A binder for the Ig-like C2-type domain of the human macrophage colony-stimulating factor 1 receptor faces a site built mostly from β-strands. Such a surface mixes oily side chains with polar groups, and any polar group stripped of water needs a new hydrogen-bonding partner.

The target sequence is: PEVSVIWTFINGSGTLLCAASGYPQPNVTWLQCSGHTDRCDEAQVLQVWDDPYPEVLSQEPFHKVTVQSLLTVETLEHNQTYECRAHNSVGSGSWAFIPIS

The starting binder, a 126-residue nanobody, is: QVQLQESGGGLVQPGSSLRLSCAASGFPFDKYNMHWVRQAPGKGPEWVSIILGSGRLANYATSVKGRFSISRDNPSKTLYLQMNSLRPEDSAVYYCARADPLKFDRYGGEGAFDYRGQGTQVTVSS

Predicted complex (target, then binder):
């Protein structure tokens, strides 16, 4: 509950969007991983993109901060997994995307 | 009430440029990601571009990358689409659309958009 991914958007043109909520403000890391998996392990990782300053969508004093991160890729690989990870000093959350052709 | 009004379309020759505008009102514009979507006669809607609420980051459909540029001016609540090197395949009604950040959509589906305007017609023909 300290950090969670709350919604996602993906399209066939290589646009991946992830929204996450947590306190303190989370950052986002994207992983492109071989095969289809619920969570990428280190051996599966093909590429990593960090977003240490994701865009703030909402911020209230003494409340969770909601952020979003946009990842663009040239071509979605349907035999692979794209994972959005959000994390801060307290915890982490993630969501794995498997492109459906 | 939420309102989106597109303008700037027209009839142009291939290779021409057009700049579309979308005037927004009735919501905190800078808190919403905005999109352009187009629809040619007899076809389903086609996603064109996204820009984040801040205007910092954007992406485009493969068919328009390198030719189209999305931008926004948050103080004036206006969204833009600069379209260069227009082709006959770009002919469509163009809509600006507001994304609902709480809805899930795996493949750019139009179901993630809660509002769009009336559209502006772009026709590219010789």
């Amino acid at each position: 509950p300290e950090v969670s991914v709350i919604w996602t958007f993906i399209n066939g043109s290589g646009t991946l969007l992830c929204a996450a909520s947590g306190y303190p403000q989370p950052n986002v890391t994207w992983l492109q991983c071989s095969g289809h998996t619920d969570r990428c392990d280190e051996a599966q990782v093909l590429q990593v993109w960090d977003d240490p300053y994701p865009e703030v969508l909402s911020q209230e004093p003494f409340h969770k901060v909601t952020v979003q991160s946009l990842l663009t890729v040239e071509t979605l690989e349907h035999n692979q997994t794209y994972e959005c990870r959000a994390h801060n000093s307290v915890g982490s959350g993630s969501w794995a995307f498997i492109p459906i052709s | 009430q939420v309102q989106l009004q597109e303008s700037g379309g027209g009839l142009v020759q291939p290779g021409s440029s057009l700049r579309l505008s979308c005037a927004a009102s009735g919501f905190p514009f800078d808190k919403y990601n905005m999109h352009w979507v187009r629809q040619a006669p007899g076809k389903g809607p086609e996603w064109v571009s996204i820009i984040l609420g801040s205007g910092r980051l954007a992406n485009y459909a493969t068919s328009v990358k390198g030719r189209f540029s999305i931008s926004r001016d948050n103080p004036s609540k206006t969204l833009y689409l600069q379209m260069n090197s227009l082709r006959p395949e770009d002919s469509a009604v163009y809509y600006c659309a507001r994304a609902d950040p709480l809805k899930f959509d795996r493949y750019g589906g139009e179901g993630a958009f809660d509002y769009r305007g009336q559209g502006t017609q772009v026709t590219v023909s010789s």

Numbering is sequential along each chain and follows no antibody convention. All structures and binding effects here are computed estimates that await experimental confirmation. Each step alters the reference, the best design so far, and is ranked against it.

## Step 1: P101→I

P101, in the binder's third antigen-binding loop (CDR3), hydrogen-bonds through its backbone to target W7. Upon the swap to isoleucine, the complex is predicted to form slightly less readily, so proline stays. The variant cannot be placed reliably on the target, which leaves the cause open.

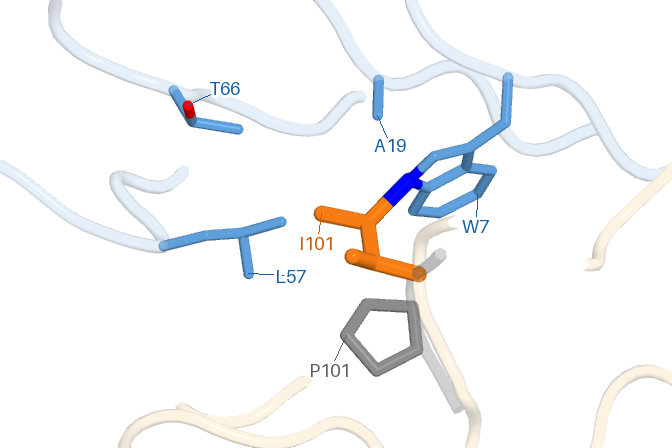
P101→I near target W7, A19, L57 and T66, with the old side chain gray, the new one orange and target residues blue. Here and below, any dashes link polar atoms that lie close in one sampled model; the discussion ignores those that don't recur across predictions.

## Step 2: F104→M

F104 in CDR3 only grazes target T8 and W95. Against the reference, predicted binding with methionine is slightly stronger, and the swap is kept. M104 rests against target W7 and F9, perhaps because a flexible chain settles among these rings more easily than a rigid phenyl group.

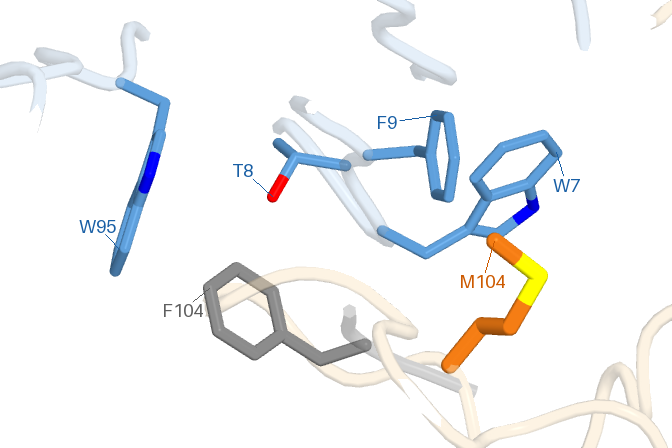
F104→M with target W7, T8, F9 and W95.

## Step 3: A58→S

A58 in CDR2 lies just within reach of target L70 and T72. Serine probably makes no difference to binding and is not adopted. It touches the same residues just as lightly, so its hydroxyl seems to find no useful partner, although some contacts shift elsewhere.

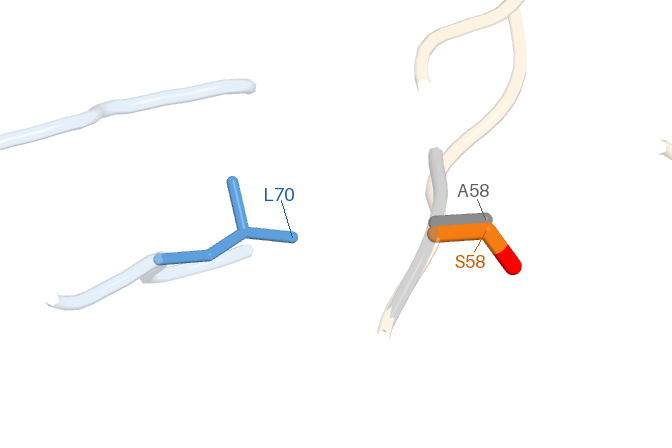
A58→S beside target L70.

## Step 4: G111→V

G111 in CDR3 has no lasting contact with the target. With valine here, the modelled complex forms more readily, and this variant becomes the reference. V111 leans on target F9. Covering that ring may help, as may restricting a backbone that glycine leaves flexible.

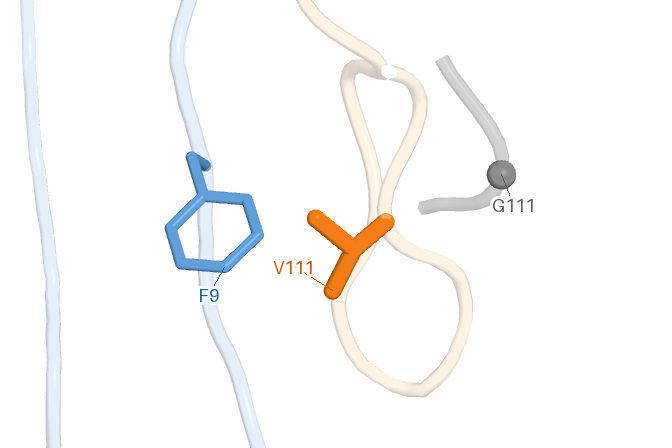
G111→V beside target F9.

## Step 5: S54→K and D100→N

S54 in CDR2 lies against target E55 and hydrogen-bonds to it through both backbone and side chain. D100 in CDR3 has no steady target partner. Relative to the reference, predicted binding is far stronger, and both swaps are carried forward.

K54 keeps the packing and backbone bond, while N100 still makes no steady contact. Binder D105 gains contact with target F9 and a backbone hydrogen bond to target W95, and binder Y107 pairs its backbone with that of target I100. Binder V111 leaves F9. Lysine may suit the negative charge of E55, and asparagine may reshape CDR3, but this step cannot apportion the credit.

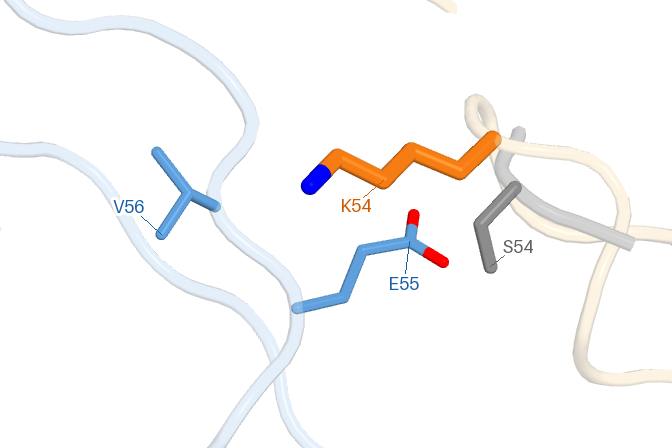
S54→K with target E55 and V56.

## Step 6: K54→S and M104→F

Binder K54 contacts target E55, and binder M104 now nestles among target V5, I6, W7 and W95. Restoring serine and phenylalanine together probably impairs binding greatly, and the reference stands. No dependable bound arrangement emerges, so contacts cannot explain the loss or divide it between the swaps.

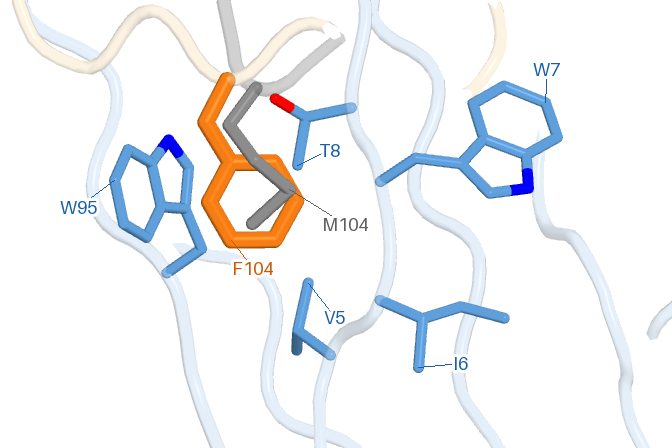
M104→F, one of the paired swaps, with target V5, I6, W7, T8 and W95.

## Step 7: M104→F

Here only binder M104 changes, in its cluster of target V5, I6, W7 and W95. Upon this swap, the complex is predicted to form less readily, so methionine stays.

F104 touches the same residues, but binder K103 loses its backbone pairing with target T8, and binder W47 and L57 lose packing. New contacts, including a salt bridge from binder R106 to target D38, apparently do not compensate. The ring may fit only by displacing the neighbouring backbone.

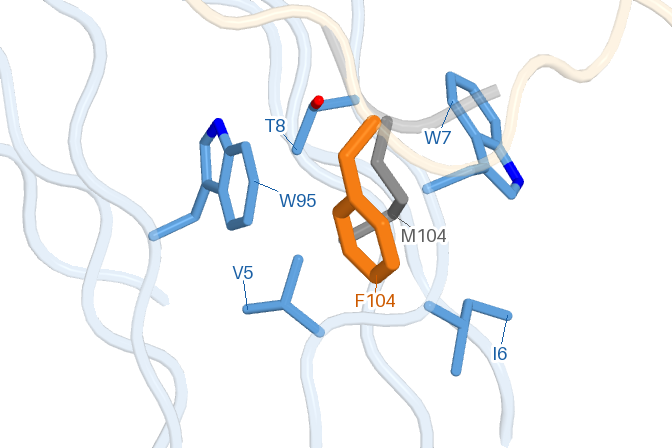
M104→F with target V5, I6, W7, T8 and W95.

## Step 8: N59→H

N59 in CDR2 hydrogen-bonds to target T15 and lies against target T72. Compared with the reference, computed binding with histidine is slightly weaker, and asparagine is retained. H59 preserves both interactions and adds packing against T15, while framework residue W47 of the binder loses target N11. The larger ring may nudge its surroundings, though the contacts give no clear explanation.

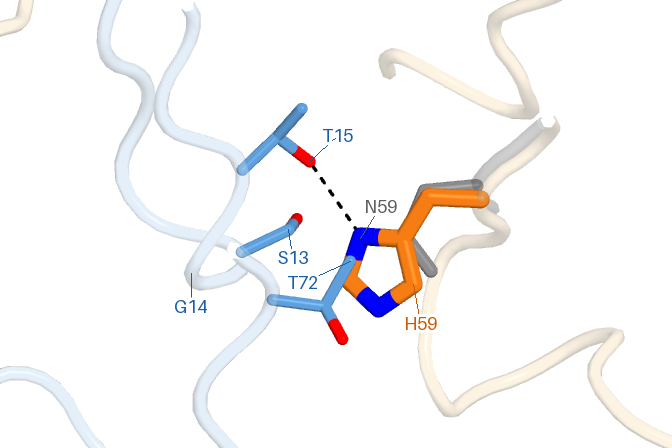
N59→H with target S13, G14, T15 and T72.

## Step 9: L52→H

L52 in CDR2 sits against target L17, E55 and Q68. Histidine probably impairs binding severely, so leucine remains. The variant's placement is too uncertain for contacts to be assigned. A plausible inference is that a flat, polar ring fits poorly in a space suited to a branched hydrocarbon.

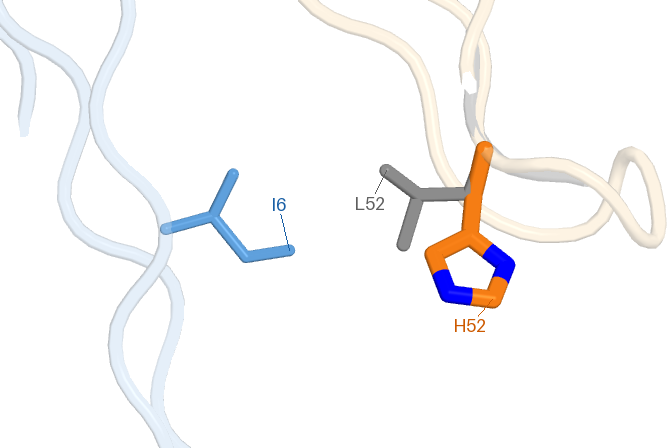
L52→H, with the old binder overlaid on the new pose and target I6 drawn.

## Step 10: L57→T and A112→Y

Binder L57 in CDR2 touches target L70, and A112 in CDR3 touches target F9. After both swaps, the complex is expected to form far less readily, and neither is kept. T57 still reaches L70, but Y112 has no stable target contact. Tyrosine may be too large for alanine's place, or threonine may cover L70 less well. Neither swap is tested alone.

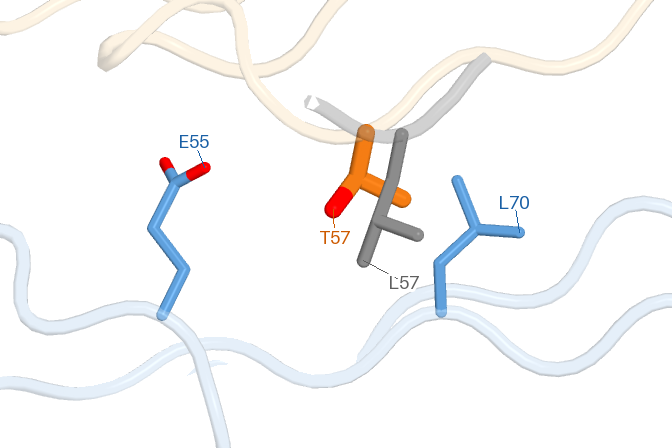
Binder L57→T with target E55 and L70.

## Step 11: R106→G

R106 in CDR3 lies against target W95, hydrogen-bonds to the backbone of target A96, and pairs backbones with target I98. Against the reference, predicted binding with glycine is far weaker, and arginine stays.

G106 instead bonds to the backbone of target I10, while binder H35, W47 and L52 lose packing partners. This suggests a shifted binding arrangement, perhaps because glycine removes an anchoring side chain and loosens the loop.

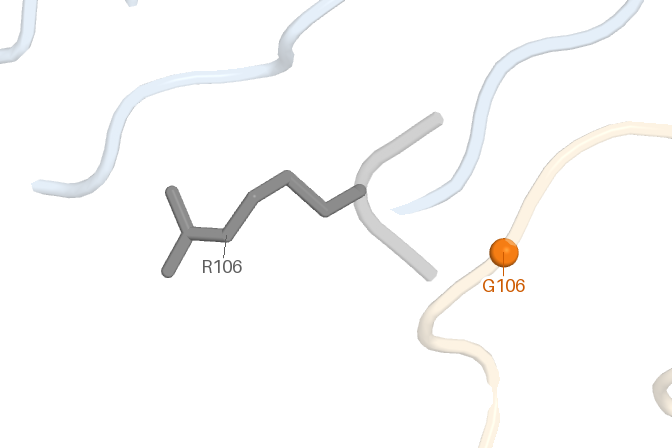
R106→G, with the old binder overlaid on the new pose and no target residue near enough to draw.

## Step 12: P101→I

In the current reference, binder P101 only brushes target I6 and W7. Isoleucine probably improves binding slightly, and it is adopted. I101 packs against target W7, and binder M104 extends its contact to target T8. The same swap ranks slightly worse in step 1, so the intervening changes may have positioned CDR3 to use the extra hydrocarbon.

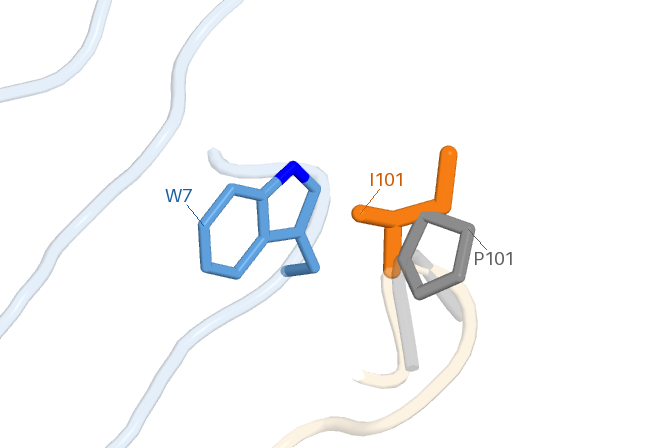
P101→I beside target W7.

## Step 13: K31→L

K31 in CDR1 donates a hydrogen bond to the backbone of target L57. With leucine, the modelled complex forms about as readily, and the reference is unchanged. L31 merely skims target L57, which binder K54 now contacts. The lost bond may be worth little because water can replace it.

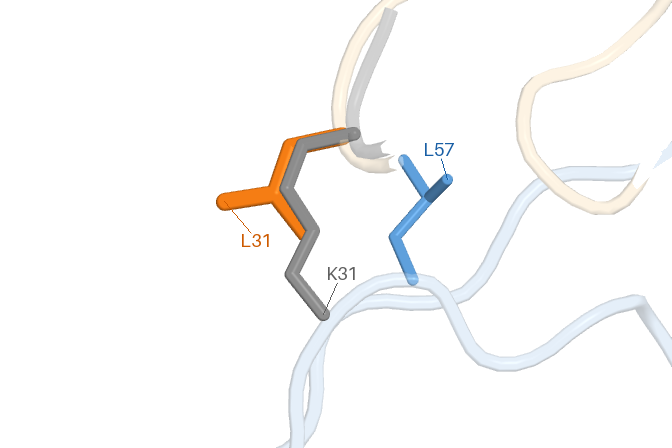
K31→L beside target L57.

## Step 14: K54→S

Binder K54 rests on target E55 and bonds to it through the backbone. Relative to the reference, predicted binding with serine is weaker, so lysine stays.

S54 adds a side-chain hydrogen bond to E55, yet among other shifts binder L52 loses target L17 and Q68, and binder A112 loses target F9. Lysine thus appears to contribute in its own right, possibly through general charge attraction, since no salt bridge to E55 is modelled.

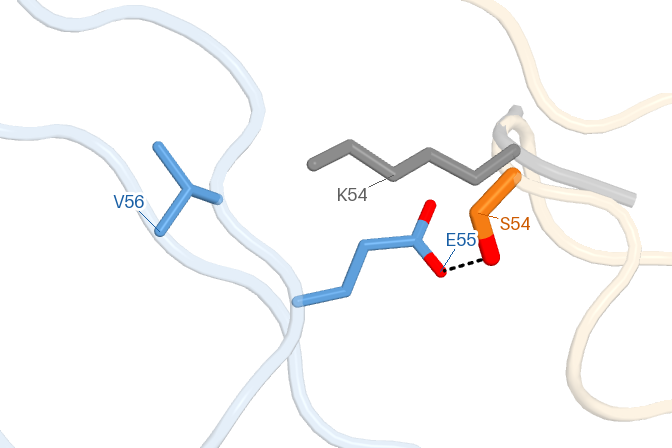
K54→S with target E55 and V56.

## The design and its interface

The best design is the reference from step 12, carrying S54→K, D100→N, P101→I, F104→M and G111→V. It ranks far above the start, and its interface is predicted with confidence.

Its sequence is: QVQLQESGGGLVQPGSSLRLSCAASGFPFDKYNMHWVRQAPGKGPEWVSIILGKGRLANYATSVKGRFSISRDNPSKTLYLQMNSLRPEDSAVYYCARANILKMDRYGGEVAFDYRGQGTQVTVSS

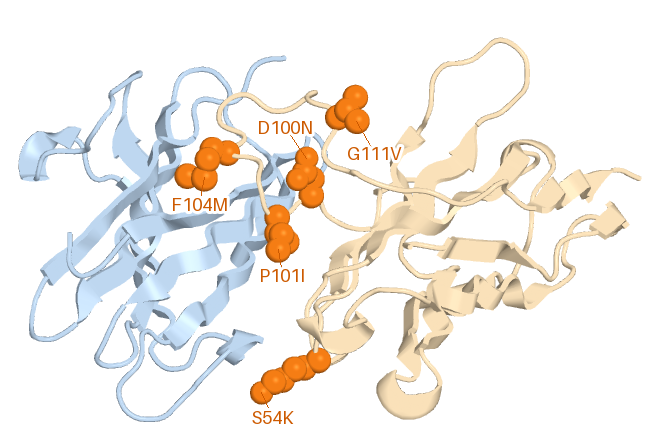
The final complex, with the target pale blue, the binder pale orange and side chains that differ from the start as orange spheres.

The predictions favor a CDR3 that combines backbone pairing with nonpolar packing. Binder K103, R106 and Y107 bond to the backbones of target T8, I98 and I100. Around them, the preferred side chains are flexible methionine at 104 against target W7 and W95, arginine at 106 along W95, and valine over glycine at 111. Isoleucine at 101 adds a little in this setting, while the separate value of N100 is unknown.

In CDR2, the predictions favor leucine at 52 against target L17 and L70, lysine at 54 beside target E55 and, narrowly, asparagine at 59 bonding to target T15. Binder positions 31 and 58 tolerate the swaps tried. The changes to avoid are histidine at 52, glycine at 106, threonine at 57 combined with tyrosine at 112, and a return to serine at 54 or phenylalanine at 104, especially both together.